The target is a putative bacterial 3-methyladenine DNA glycosylase.

Target sequence: MTAGNPLEREFYARDALDVAPQLLHKVLAVGDCAGRIVEVEAYRADDPASHSFRGRTPRNAAMFGPAGVLYVYFTYGMHHCANVVTGAAGDGQAVLLRAVVPLAGVELMRERRGRRDDRSLADGPGKLCQAFGLDRTDDGTDLCAHPTTMILDDRTPPPPDPVTTPRIGIRHATDRPWRWLAD

Starting minibinder sequence: QETRIQKLDAQILPLEKELLALQKQLARAKREGASGKVIKAISKAIKKVQKQIMKLFKQQMKAYDAELAAAAQ

Backbone model:
Amino acid sequence: MTAGNPLEREFYARDALDVAPQLLHKVLAVGDCAGRIVEVEAYRADDPASHSFRGRTPRNAAMFGPAGVLYVYFTYGMHHCANVVTGAAGDGQAVLLRAVVPLAGVELMRERRGRRDDRSLADGPGKLCQAFGLDRTDDGTDLCAHPTTMILDDRTPPPPDPVTTPRIGIRHATDRPWRWLAD
Amino acid sequence: QETRIQKLDAQILPLEKELLALQKQLARAKREGASGKVIKAISKAIKKVQKQIMKLFKQQMKAYDAELAAAAQ
Repeated sequence: MTAGNPLEREFYARDALDVAPQLLHKVLAVGDCAGRIVEVEAYRADDPASHSFRGRTPRNAAMFGPAGVLYVYFTYGMHHCANVVTGAAGDGQAVLLRAVVPLAGVELMRERRGRRDDRSLADGPGKLCQAFGLDRTDDGTDLCAHPTTMILDDRTPPPPDPVTTPRIGIRHATDRPWRWLAD
Repeated sequence: QETRIQKLDAQILPLEKELLALQKQLARAKREGASGKVIKAISKAIKKVQKQIMKLFKQQMKAYDAELAAAAQ
């Protein structure tokens, strides 16, 4: 098991804008794979860039679930994106995991990605999902209860002043500074 | 009452599940040393489903933009 304590539901049960920067330097663990989270984005229900803006659909139902569940969806870019649901159940807010630095299971990540350059294994949301083997079947996974899929606090603190920018690859609400990066 | 976005989502979801199943089938076939003919057939099926999904995504994006523009005024 990768070192660290699983984040509790209370950590996730807060506004996405508070949760997102605090996820930086946490460790995503999926089976034997682990990586340090270095880039995130926040999405809220009052945000036209969010899947939740128009309400619940067959493909976004997990986004309205309890805090701490994964919302994994397939995009028009032909890849999956993994989000962690925040707030209260029904709020429709989440944090997109955009990039991790691999820490464990790197050989499996290389195999899944078909890549030899470790720096590019998980430095984008689709790449992250492919490297970790996350797809639609992981949608709705409860990070607070699952035995091998979770986010861990290994006592590495989030950066005190993370780089904050507008979000990437969205067509609406493009000026909101809801993207955070660690080194 | 289902919106256009919701109706399109309902059409996309089964295709997405089919695509995922085909992609897992392809990975298994490669891992098990299946013939090039088998690999090519699965790859062709994947491309067909991808084209269907992309067509629906384009309709959904157009519908979303139109609804958003209407809601703004």

All structures and binding effects described here are predicted by computation, and none has been measured.

The first step is A10Y, in helix 1 of the binder, and it is predicted to impair binding. Ala10 only grazes the target's Pro58, whereas the tyrosine rests against it. Over on helix 2, the binder picks up contacts with target Gly77, but its Ile53, Met54 and Phe57 all lose touch with target Met78. That lost hydrophobic packing may outweigh the gains. The starting design remains the current lead.

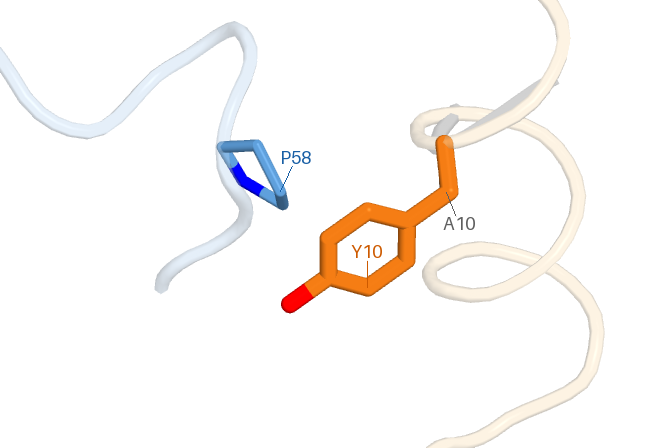
A10Y beside target Pro58, with the old side chain in gray, the new one in orange and the target in blue. Throughout, dashed lines are the polar contacts of just the one model drawn; the description keeps to bonds found in a majority of the models.

M61E, in helix 2, gives a better predicted binder. Met61 lies against the target's Tyr76 and Arg171. The glutamate leaves the tyrosine but stays against the arginine and forms a salt bridge with it. Pairing these opposite charges probably explains the gain, which comes even though binder Glu67 loses its salt bridge to target Arg54. This variant becomes the current lead.

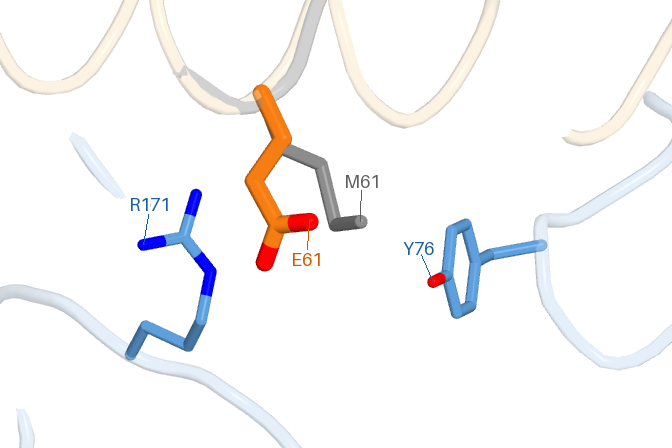
M61E with the target's Tyr76 and Arg171.

With E16Q, in helix 1, the design is far less likely to bind, by the model. Glu16 forms salt bridges with the target's Arg59 and Arg136 and also touches its Phe74. Glutamine has nearly the same size and shape but no charge, so the comparison suggests that the charge is what matters here. The variant cannot be placed on the target with confidence, which leaves its contacts unknown. Glu16 stays.

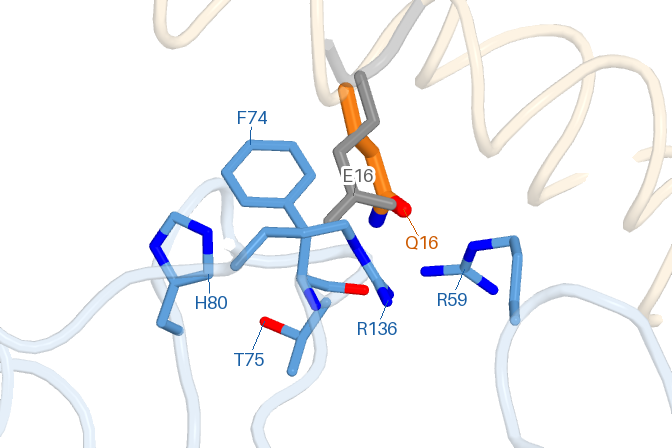
E16Q laid onto the earlier design's pose, among target residues Arg59, Phe74, Thr75, His80 and Arg136.

Next comes I5S, near the start of helix 1, and predicted binding is stronger. Ile5 packs against target Arg54, which the smaller serine hardly reaches. Meanwhile the binder's Gln6 moves its hydrogen bond from the backbone of target Arg56 to that of Arg54. A small polar residue may let this end of the helix settle better against a charged loop, although helix 2 loses some packing. Ser5 joins Glu61 in the current lead.

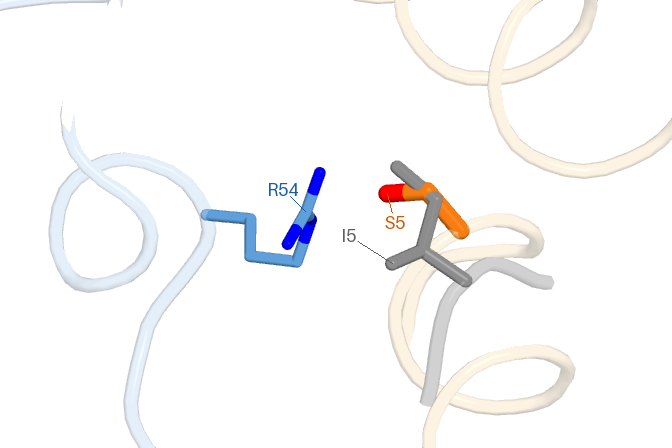
I5S next to the target's Arg54.

The replacement D9Q, in helix 1, makes a much poorer predicted binder. Asp9 sits against a target loop, where it forms a hydrogen bond with Thr57 and a salt bridge with Arg59. Glutamine can still form hydrogen bonds, but it is both neutral and longer, and this step alone cannot separate those changes. The model finds no reliable bound arrangement, and the replacement is dropped.

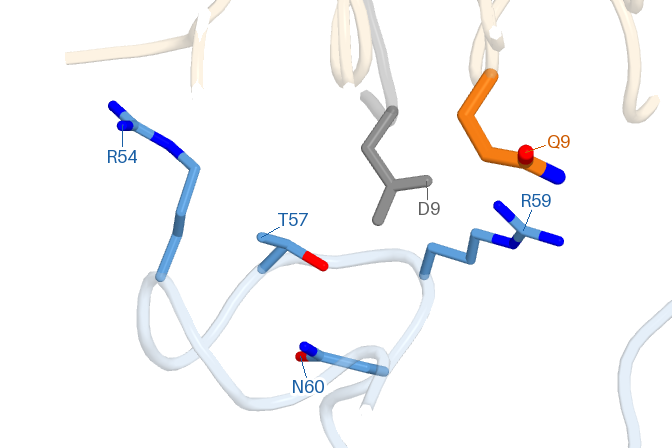
D9Q with target residues Arg54, Thr57, Arg59 and Asn60.

At the same position, D9E is predicted to impair binding severely. Glutamate keeps the negative charge and adds just one methylene group, yet again no trustworthy complex emerges. Charge alone therefore seems insufficient. Taken together, the replacements at position 9 suggest that the short aspartate holds its carboxylate at the distance needed to engage the target's Thr57 and Arg59 at once. The current lead keeps Asp9.

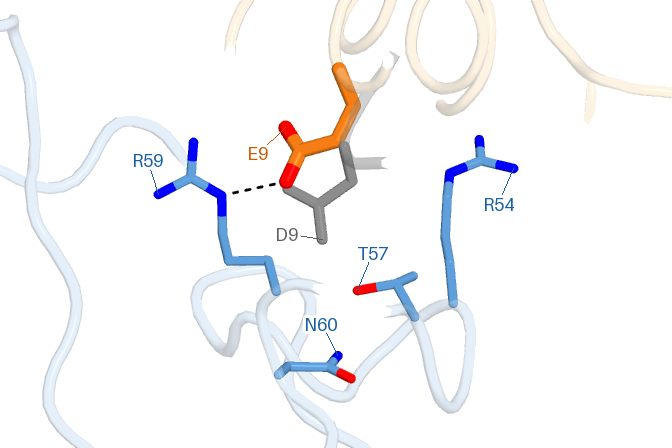
D9E with the target's Arg54, Thr57, Arg59 and Asn60.

After D65W, in helix 2, predicted binding is much weaker. Asp65 makes a salt bridge with target Arg171 and a hydrogen bond with target His172. Tryptophan has no charge to offer the arginine, and its large ring may be hard to accommodate among these polar partners. The variant's position on the target is too uncertain for any new contacts to be described. Asp65 is retained.

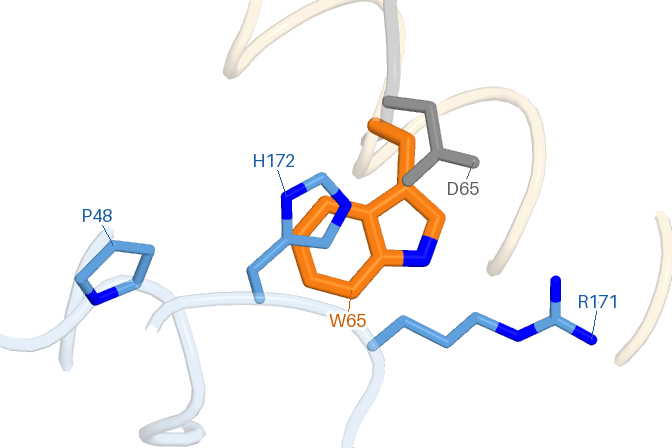
D65W near target residues Pro48, Arg171 and His172.

L20Y, in helix 1, leaves the design far less likely to bind, by the model. Leu20 lies against the target's Asp135 and Arg136. The tyrosine still touches Asp135 but trades Arg136 for the neighbouring Thr137. Since that arginine is also a partner of binder Glu16, the leucine may help hold it in place, though so modest a change in contacts does not fully explain so large a loss. Leu20 stays.

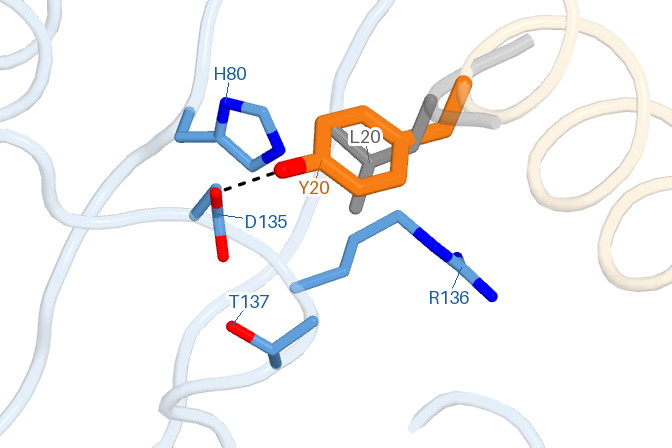
L20Y with the target's His80, Asp135, Arg136 and Thr137.

The step L13P, in the middle of helix 1, yields a far poorer predicted binder. Leu13 reaches the target's Pro58, Arg59 and Arg136, and of these the proline retains only Arg59. Further along the helix, binder Glu16 loses its salt bridge to target Arg59, and binder Leu20 comes away from target Asp135. Proline lacks the backbone hydrogen that a helix needs for its hydrogen bonding, so a distortion could account for this spreading damage. The current lead is unchanged.

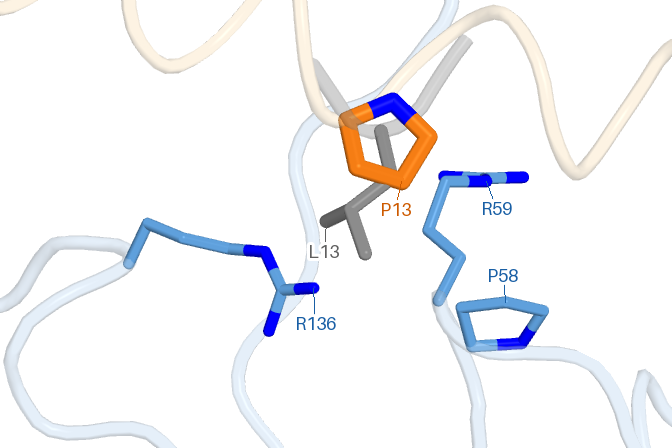
L13P beside target residues Pro58, Arg59 and Arg136.

In helix 2, F57W weakens predicted binding. Phe57 lies across the target's Phe74, Thr75 and Tyr76, while the tryptophan, despite its greater size, touches only Tyr76. Binder Glu16 also loses its salt bridge and packing with target Arg136. The larger ring probably cannot sit where the phenyl ring does and disturbs the neighbouring interface. Phe57 is kept.

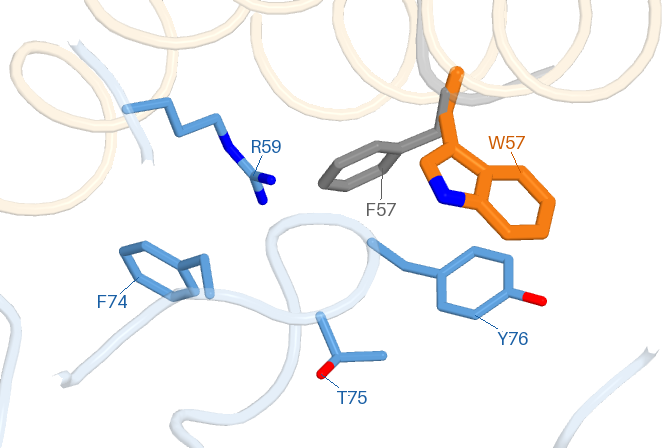
F57W with the target's Arg59, Phe74, Thr75 and Tyr76.

One turn back along helix 2, I53L is predicted to improve binding. In the current lead, Ile53 has no consistent contact with the target, whereas leucine packs against target Phe74. The side chains are isomers, but leucine branches further from the backbone, which may help it reach the ring, and it is generally more at home in a helix. Elsewhere, target Arg54 gains a salt bridge with binder Asp9 and loses contact with binder Tyr64. Leu53 is carried forward with Ser5 and Glu61.

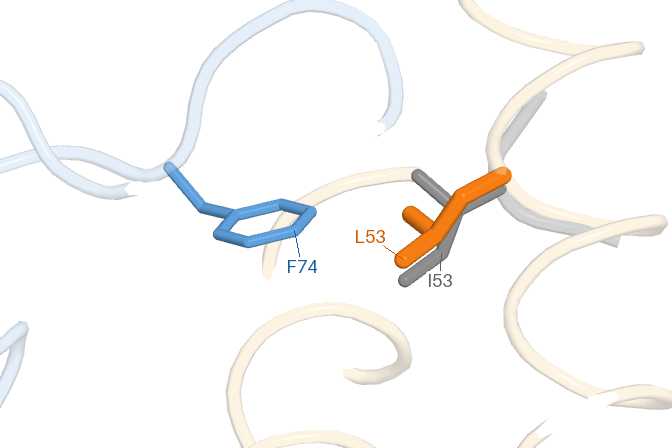
I53L next to the target's Phe74.

A10Y is now made on this updated lead, and predicted binding is about the same. Ala10 has no lasting target contact here, and the tyrosine once more rests on target Pro58. Binder Glu61 recovers its salt bridge to target Arg171, which has lapsed in the current lead, and binder Tyr64 returns to target Arg54. These additions bring no clear benefit, so Ala10 stays. The contrast with the first step shows that a replacement's effect can depend on the rest of the sequence.

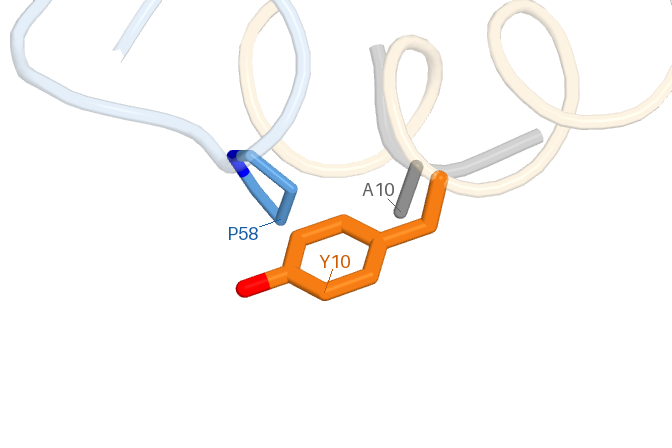
A10Y with the target's Pro58.

With Q60Y, in helix 2, the design is much less likely to bind, by the model. Gln60 only brushes target Arg54, and the tyrosine finds no stable partner on the target. The losses appear on helix 1, where binder Gln6 stops packing against target Arg54 and Thr57, and binder Asp9 loses its salt bridge to Arg54. The bulky ring may act indirectly, by changing how that arginine lies against the binder. The replacement is not kept.

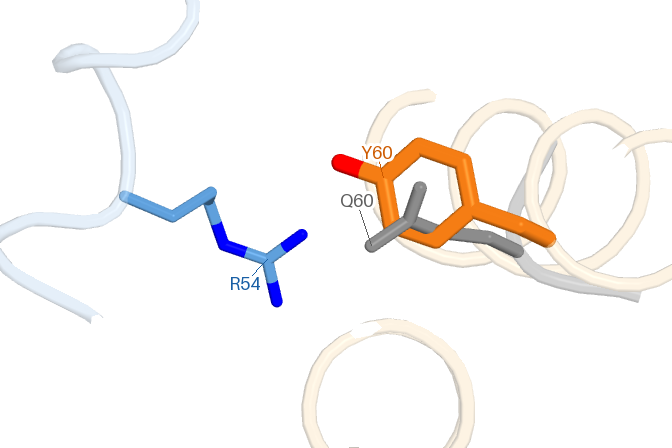
Q60Y near the target's Arg54.

L13Y, in helix 1, produces a poorer predicted binder. The tyrosine touches the same target residues as the leucine, namely Pro58, Arg59 and Arg136, so the contacts do not explain the result. A rigid ring may simply fit this space less well. The penalty is smaller than with proline, as might be expected if the helix stays intact. Leu13 remains.

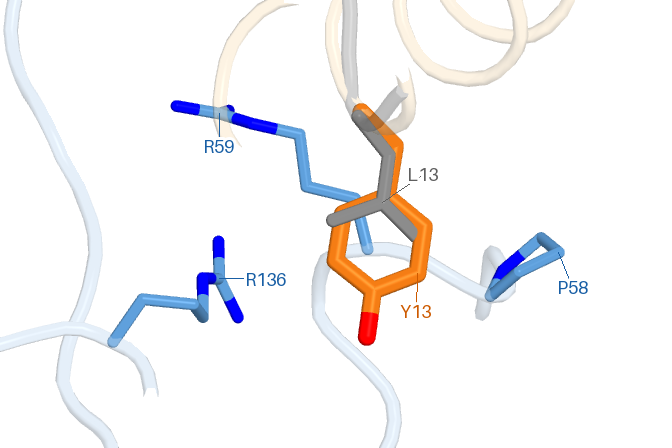
L13Y among target residues Pro58, Arg59 and Arg136.

The replacement F57P, in helix 2, is predicted to impair binding greatly. Like tryptophan at this position, proline keeps target Tyr76 but loses Phe74 and Thr75. In addition, binder Leu53 leaves target Phe74, binder Met54 leaves target Tyr76, and binder Glu16 loses its hydrogen bond to the Phe74 backbone. A new hydrogen bond from binder Glu61 to target Tyr76 does not compensate. Removing the ring and straining the helix probably both contribute, and Phe57 stays.

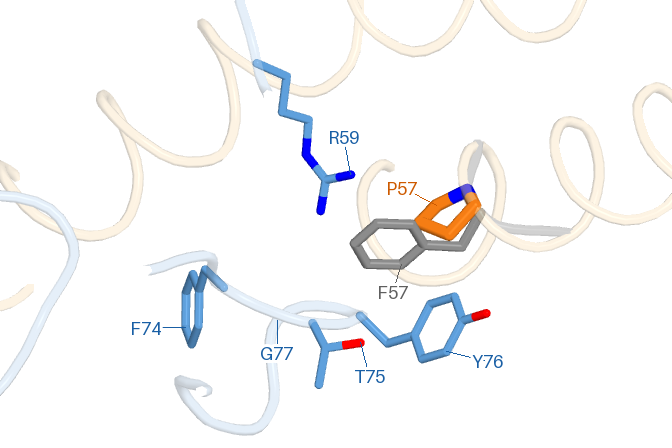
F57P with the target's Arg59, Phe74, Thr75, Tyr76 and Gly77.

Q6M, in helix 1, leaves predicted binding essentially unchanged. Gln6 forms a hydrogen bond with the backbone of target Arg54 and lies against that residue and Thr57. Methionine gives up the hydrogen bond, keeps the packing and extends it to target Gly55. The loss and the gain may roughly cancel, and the current lead keeps Gln6.

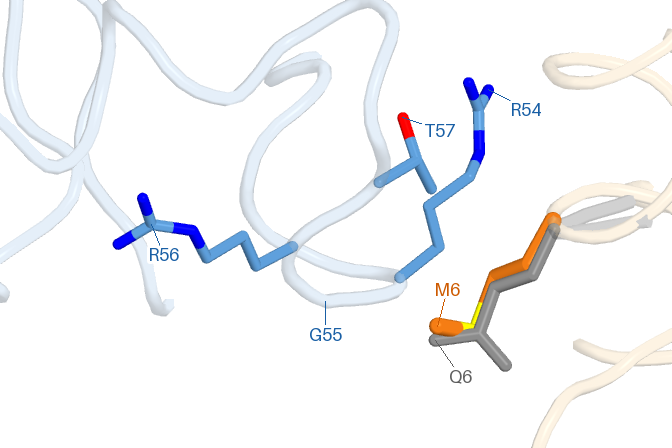
Q6M beside target residues Arg54, Gly55, Arg56 and Thr57.

The best design of the series is I5S+I53L+M61E, a far better predicted binder than the start, with a confidently modelled interface.

Final sequence: QETRSQKLDAQILPLEKELLALQKQLARAKREGASGKVIKAISKAIKKVQKQLMKLFKQQEKAYDAELAAAAQ

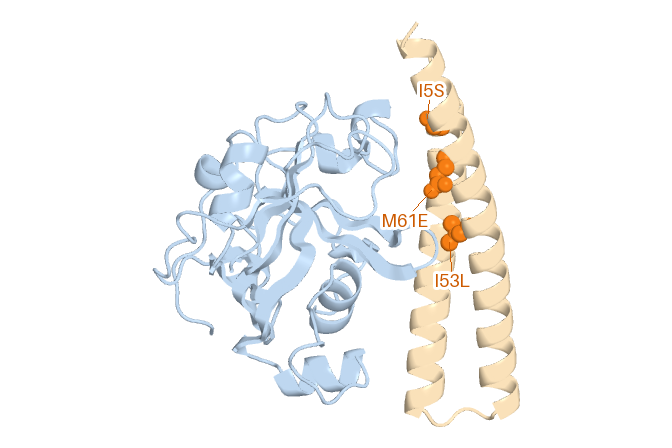
The whole final complex, with the target in pale blue, the binder in pale orange and the side chains changed by I5S+I53L+M61E as orange spheres.

Against this target, the predictions favor a pair of intact helices that present acidic side chains to an arginine-rich surface. On helix 1, Asp9 pairs with the target's Arg54 and Arg59, and Glu16 with its Arg59 and Arg136. Position 9 appears to need aspartate's short reach, and position 16 a negative charge. On helix 2, Asp65 engages target Arg171 and His172, and glutamate is preferred to methionine at position 61, although its salt bridge to Arg171 is not present in every modelled complex.

The predictions also favor hydrophobic side chains of well-matched shape: leucines at binder positions 13 and 20 against target Arg136, leucine at 53 against target Phe74, and phenylalanine at 57 across target Phe74, Thr75 and Tyr76. The binder's Tyr64 and Leu68 cover target Pro48, Phe53 and His172, but no replacement tests them. At the binder's edge, serine does better than isoleucine at position 5, and position 6 accepts glutamine or methionine.

The changes to avoid, by the model, are removing the acids at binder positions 9, 16 and 65, lengthening Asp9, placing proline within either helix, and introducing bulkier aromatic rings at 13, 20, 57 or 60. Even at position 10, where a tyrosine adds contact with the target, predicted binding is no stronger.